Researcher: An arginine, long and positively charged, stands out on a loop of our target, a RING-type domain-containing protein from rosids.

The target sequence is: MDGPPGNDCCAICHGHFNIACQANCSHWFCGDCIMLVWHHGSVLQPCKCPLCRRQITLLVPGEASLRERNDPNVAEVLGKIERYNHLFGGNTSSLVQPDPHQKATAKTRTEL

The starting design, a 72-residue minibinder, is: SPAEEELRRLARRMARQIERDPELSRAERERNIEVFRRYARGYGFSSEFIERVIREMEMAVRALERRRRRRQ

The two are predicted to dock like this:
């Protein structure tokens, strides 16, 4: 199980990877950093990769993060990642819904 | 099993994402598939099952591409 490139840093915080995870597009982020990106947008939808803008439907923790899972801080971040994957990774579509208010108003919605 | 069906659902979502992204290179696609493989290995699926699911995903991409071309 690989980790992020040794000479690279997190594109979100610009620091060393902390509890690194890899998105389905292959880019690496700190677990907390990518969770903050998700929470900054609509949490009902997967977030997009800050580097390539592809939709993130899968986050995979790095090997070092998995080895450290007994640390409560690491376990907490891993739990957030697992919840993300549960919501967007292939579970039921009933847990991942379009924002019902993306459409303007209810009146505009009935026009469509 | 429920876990196997969940992995197949994830693979189908990836297939749709791959098909809808016109800028995705072959090399990028292979990297995305390797991330999926890492995920499945972490849940303890056998390499044989993982590769079967990947083949199903690749077939789904081709089917989606054919469906899109017919609408053009």
């Amino acid at each position: 199980m690989d980790g992020p490139p040794g000479n690279d840093c997190c594109a979100i915080c610009h620091g060393h990877f902390n509890i690194a995870c890899q998105a389905n597009c292959s880019h690496w982020f700190c677990g907390d950093c990518i969770m903050l990106v998700w929470h900054h947008g609509s949490v009902l939808q997967p977030c997009k990769c800050p580097l390539c803008r592809r939709q993130i439907t899968l986050l995979v923790p790095g090997e070092a993060s998995l080895r450290e899972r007994n640390d409560p801080n690491v376990a907490e971040v891993l739990g957030k990642i697992e919840r993300y994957n549960h919501l967007f990774g292939g579970n039921t579509s009933s847990l991942v819904q379009p924002d019902p208010h993306q459409k303007a108003t209810a009146k505009t919605r009935t026009e469509l | 099993s429920p876990a196997e069906e969940e992995l197949r659902r994830l693979a189908r979502r990836m297939a749709r994402q791959i098909e809808r992204d016109p800028e995705l290179s072959r090399a990028e696609r292979e990297r995305n598939i390797e991330v999926f493989r890492r995920y499945a290995r972490g849940y303890g699926f056998s390499s044989e099952f993982i590769e079967r699911v990947i083949r199903e995903m690749e077939m789904a991409v081709r089917a989606l591409e054919r469906r899109r071309r017919r609408r053009q």

How are its mutations judged?

Modeller: Each step is compared with the parent sequence, the best design so far. All structures and binding outcomes here are computed, not measured.

Researcher: What does E28→F do in the binder's second helix?

Modeller: It is predicted to diminish binding. An aromatic ring replaces an acid, but neither version docks reliably enough to show why that matters.

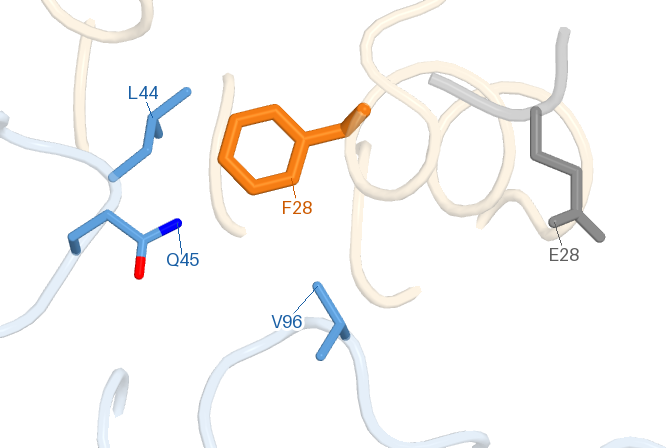
E28→F overlaid near target L44, Q45 and V96, with the old side chain gray, the new orange and target residues blue. Each close-up shows one of several predicted models, with close polar atoms joined by dashes; some don't hold up in repeat predictions, and the text doesn't count them.

Researcher: And Q17→R, in the first helix?

Modeller: That is a predicted loss. It adds positive charge, but the binder's placement stays uncertain, so no contact explains it.

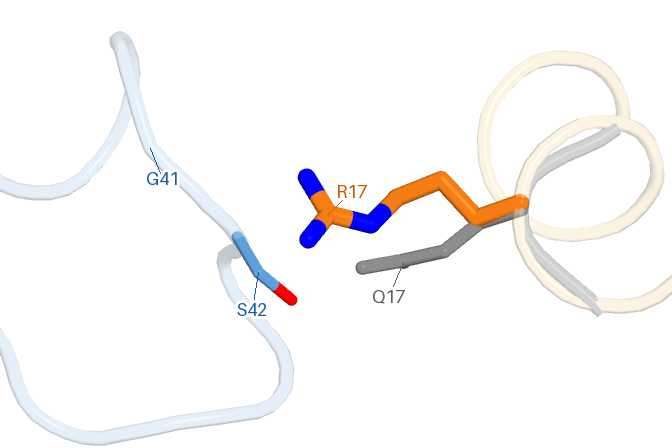
Q17→R overlaid near target G41 and S42.

Researcher: What about R13→W/R38→V/Y39→Q/Y43→N, across both helices?

Modeller: The variant is expected to be a weaker binder. Two arginines and two tyrosines go at once, with no dependable pose to single out a cause.

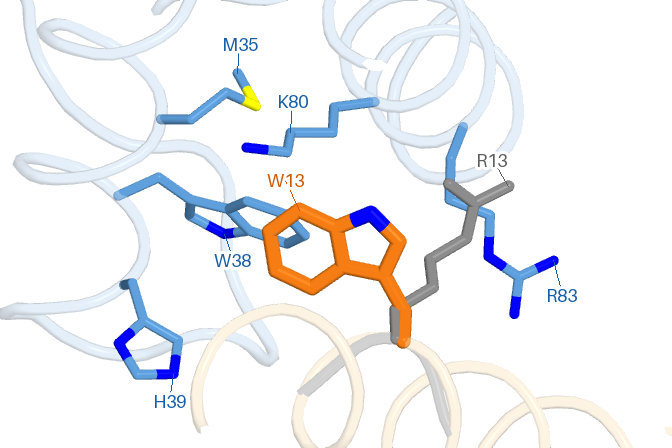
R13→W overlaid near target M35, W38 and H39.

Researcher: And E6→A/V35→A, one in each of those helices?

Modeller: It is predicted to bind worse. Both side chains shrink, and the docking remains too doubtful to interpret.

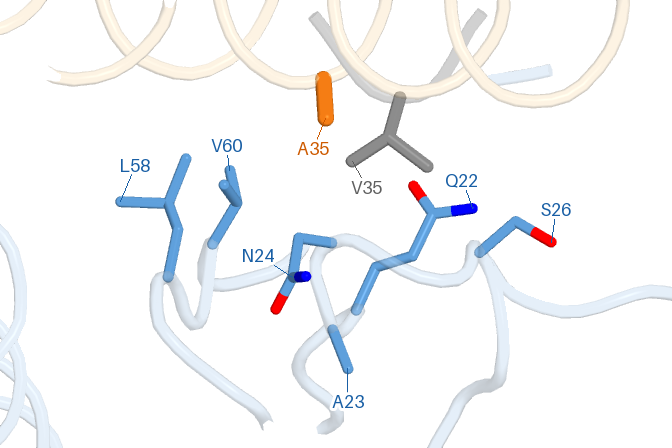
V35→A near target Q22, N24, S26 and V60.

Researcher: How does E6→G/R9→Q/E28→P/R31→S fare?

Modeller: It gives a predicted loss, so the start remains the parent sequence. Glycine and proline may destabilize the two helices, but there is no trustworthy complex to check.

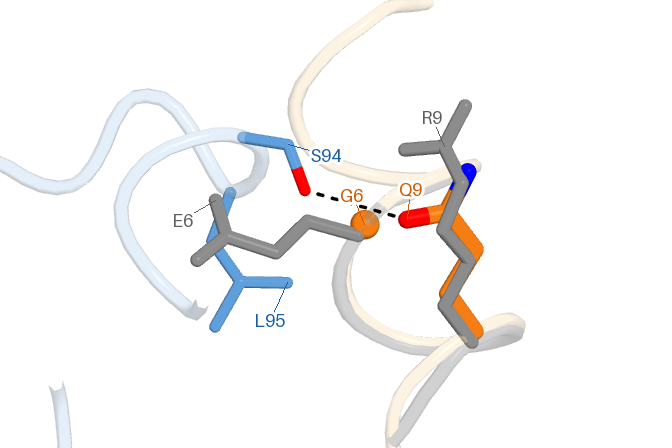
E6→G/R9→Q overlaid near target S94 and L95.

Researcher: What about G42→L, in the second helix?

Modeller: It brings a large predicted gain and is carried forward. The binder now has a credible pose, with L42 resting against the target's helical L66. Leucine offers a nonpolar surface that glycine lacks and also favors a helix, and either could help.

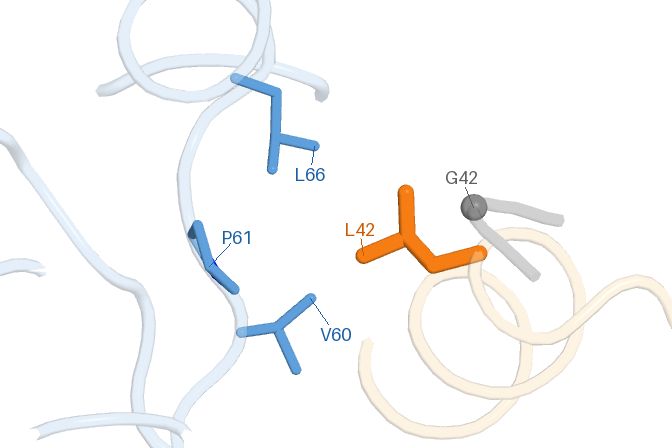
G42→L near target V60, P61 and L66.

Researcher: And Y39→F, a turn earlier?

Modeller: That is predicted to bind far worse. Both rings lie against target L58 and V60, but phenylalanine loses tyrosine's hydrogen bond to the backbone of target N91. The hydroxyl is the only difference, so it appears to matter in this parent sequence, and Y39 stays.

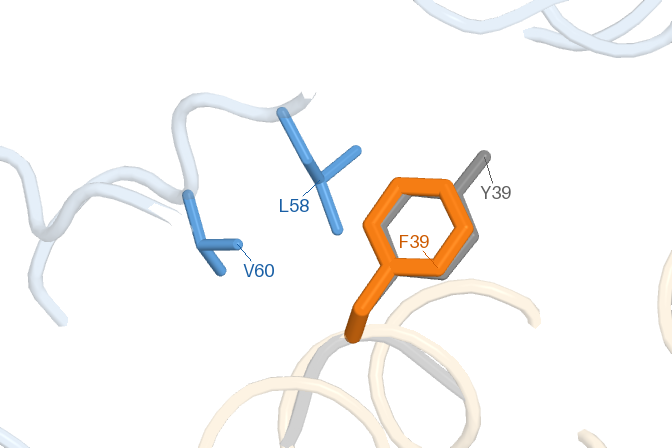
Y39→F overlaid near target L58 and V60.

Researcher: What does the same swap do further along, as Y43→F?

Modeller: Predicted binding is essentially unchanged. Tyrosine only grazes target N91, whereas phenylalanine meets target L95 and V96. Binder E6 and F45 also pick up target T92 and L95, respectively. The extra contacts bring no evident benefit, and the mutation is not kept.

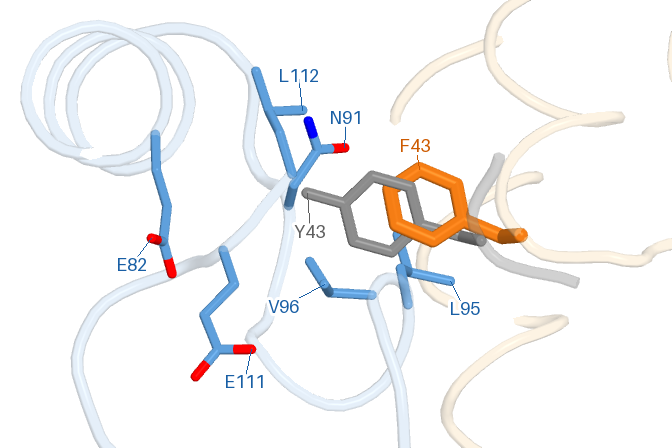
Y43→F near target N91, L95 and V96.

Researcher: And R13→L, in the first helix?

Modeller: It is predicted to boost binding and joins the parent sequence. Leucine keeps arginine's contact with target T57 and also reaches target G89. A compact, uncharged side chain may fit these loops better.

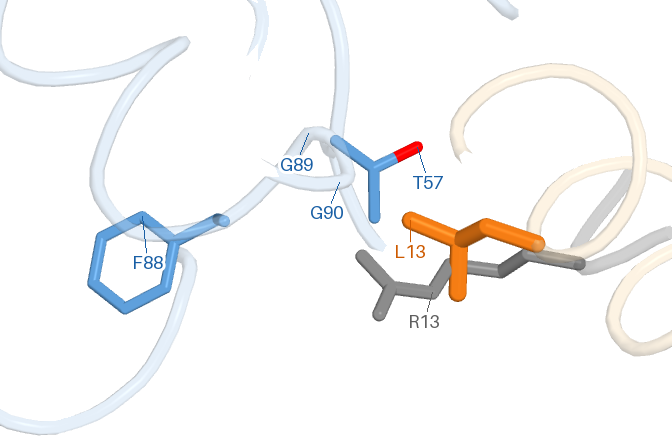
R13→L near target T57 and G89.

Researcher: What comes of E6→R/E28→Q?

Modeller: A predicted gain, and both are kept. Binder position 28 trades a salt bridge with target R54 for hydrogen bonds to target S26 and the C25 backbone. Binder position 6 gives up packing with target N91 and a hydrogen bond to S93, and just brushes target H86, G89 and N91. Glutamine's amide, both donor and acceptor, plausibly suits that polar patch, but this step cannot separate the mutations.

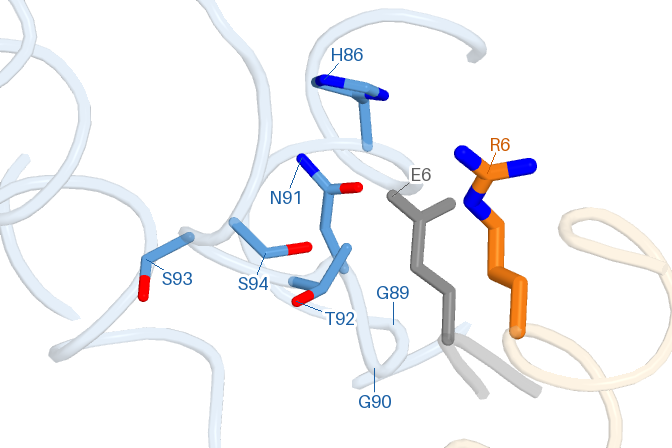
E6→R near target H86, G89, N91 and S93.

Researcher: And E4→R/E23→S, in the first helix and the loop after it?

Modeller: Predicted binding stays about level, so neither is kept. Binder S23 turns a glancing contact with target R54 into a hydrogen bond, to no apparent advantage, and position 4 has no lasting partner either way.

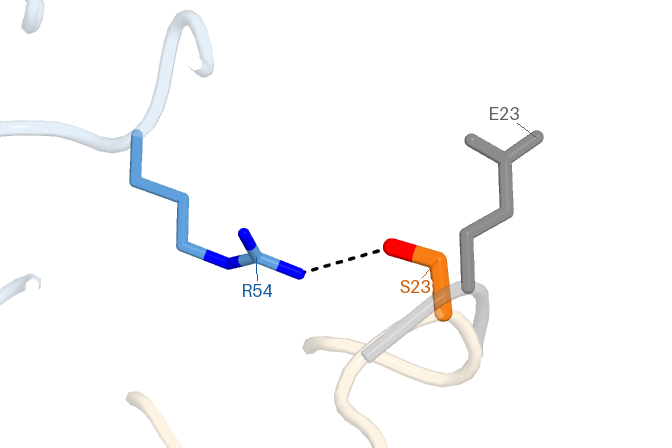
E23→S near target R54.

Researcher: What does Q17→E do?

Modeller: It is predicted to diminish binding and is set aside. Both side chains hydrogen-bond to target T57, but binder R31 loses contact with target S26. That loss, or the cost of holding a charge against a neutral partner, may be responsible.

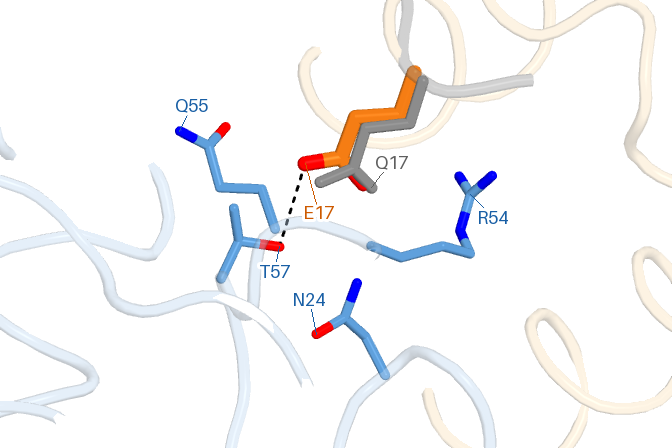
Q17→E near target R54, Q55 and T57.

Researcher: How about L13→R/L24→M/N32→Y/V35→I, spanning the first two helices and their loop?

Modeller: This is expected to be a far weaker binder. The pose shifts, with binder position 13 moving from target T57 to G90, and position 32 leaving target C25 for N24, T57 and L58. Binder positions 24 and 35 keep their partners. Although binder Q17 and R20 gain contacts, Q28 loses both hydrogen bonds and L10 leaves target L58. The bulky tyrosine might displace the helix, but the favorable leucine at 13 is also gone.

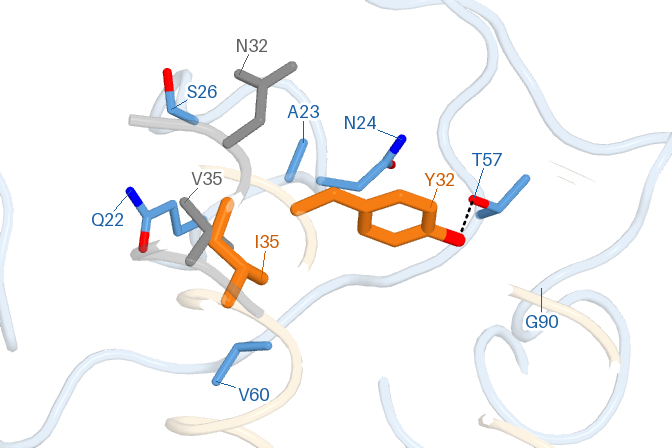
N32→Y/V35→I near target Q22, N24, S26 and T57.

Researcher: And R6→M/L13→I/L24→I/R38→K?

Modeller: A large predicted loss, with no reliable docking left. In the parent sequence, R6 and L24 touch the target lightly and L13 meets target T57. Binder R38, in the second helix, does much more: it hydrogen-bonds to target Q22 and the backbones of M1, V60 and P61, and lies against target D2, W28 and V60. Lysine keeps the charge but probably cannot reproduce that network, though the other mutations may contribute.

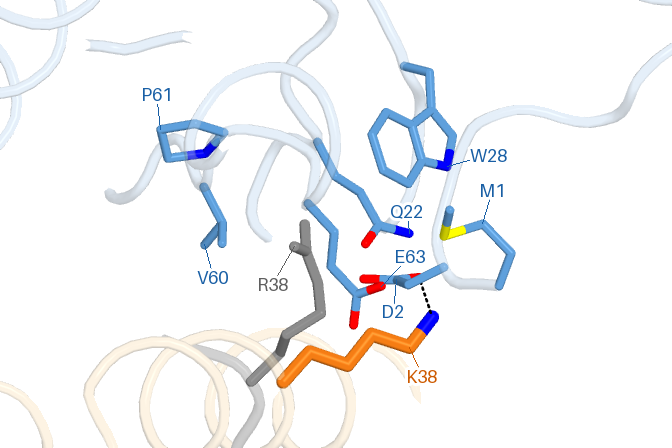
R38→K near target M1, Q22, V60 and P61.

Researcher: What about D21→Q/R38→E?

Modeller: It is predicted to bind far worse, and the pose again becomes uncertain. The binder's loop gives up the acid that pairs with target R54, while position 38 turns negative where arginine sits beside target D2. Either could account for it.

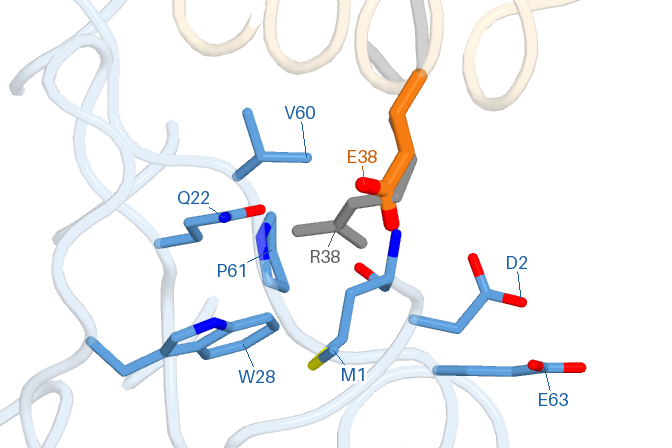
R38→E laid onto the parent sequence's pose, near target D2, Q22 and V60.

Researcher: And A11→G/Q17→E/E19→A/V61→I, in the first and third helices?

Modeller: This is expected to be a stronger binder and becomes the parent sequence. The pose shifts, and binder position 17 exchanges its hydrogen bond to target T57 for a salt bridge with R54, which binder D21 releases. Binder M14 and N32 gain contacts with target N24, R20 bonds to target Q55, and R31 leaves target S26. The other mutated positions make no steady contact. Since Q17→E alone is a predicted loss, they may indirectly help the glutamate reach a positive partner.

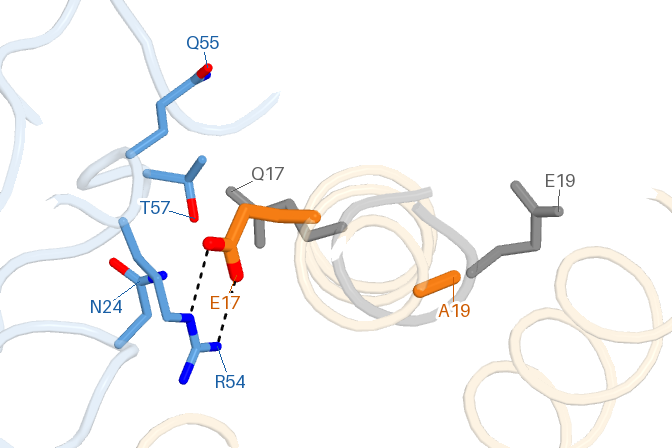
Q17→E/E19→A with target N24, R54, Q55 and T57.

Researcher: How does E4→R/E34→A/Y43→Q/E58→R fare, across all three helices?

Modeller: It is predicted to boost binding, and all four are kept. The contacts hardly explain it: binder position 43 swaps a faint touch on target E82 for one on L112, and the rest have no regular partner. The more positive net charge is one possible cause.

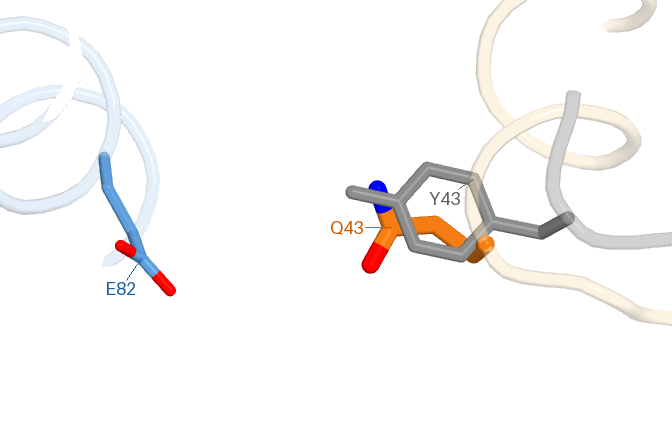
Y43→Q near target E82.

Researcher: And V35→Y, in the second helix?

Modeller: That gives a large predicted loss. Valine nestles among target Q22, N24, S26 and V60, whereas tyrosine leaves the binder without a convincing pose. The ring is probably too big for the space.

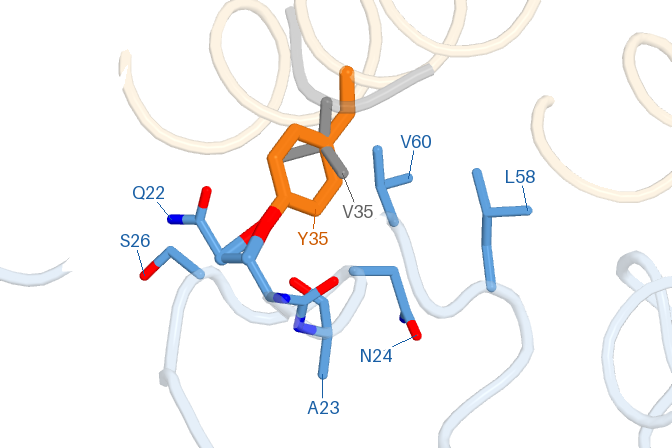
V35→Y near target Q22, N24, S26 and V60.

Researcher: Which design is best overall?

Modeller: The one carrying E4→R/E6→R/A11→G/R13→L/Q17→E/E19→A/E28→Q/E34→A/G42→L/Y43→Q/E58→R/V61→I. It is predicted to bind far better than the start, with a confidently modelled interface.

Its sequence is: SPARERLRRLGRLMAREIARDPELSRAQRERNIAVFRRYARLQGFSSEFIERVIREMRMAIRALERRRRRRQ

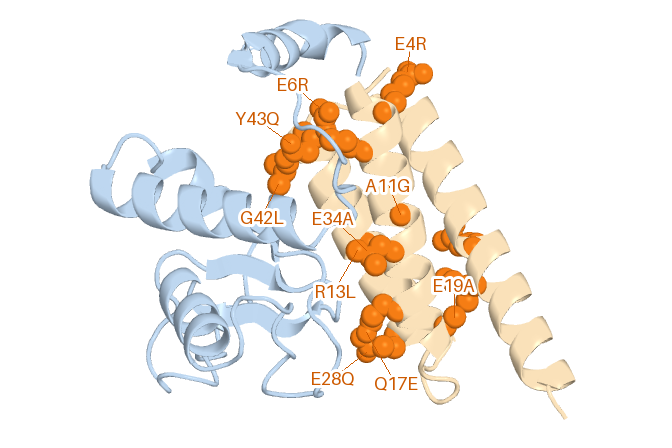
The final complex, with the target pale blue, the binder pale orange and side chains that differ from the start as orange spheres.

Researcher: So what does this target want from a binder?

Modeller: On the binder's second helix, the predictions favor leucine at 42 against target L66, tyrosine at 39 over target L58 and V60, and a compact valine at 35. On the first, they favor leucine at 13 beside target T57 and G89. Single mutations support each, although the tyrosine's hydrogen bond is absent from the final model.

With less certainty, because the evidence comes from combined mutations, they favor arginine at 38 for the target's backbone, amides at 28 and 32 for target N24 to S26, and an acid placed to reach target R54. They argue against glycine at 42, phenylalanine at 39, a bulky ring at 35, replacing binder R38, and glutamate at 17 without a positive partner.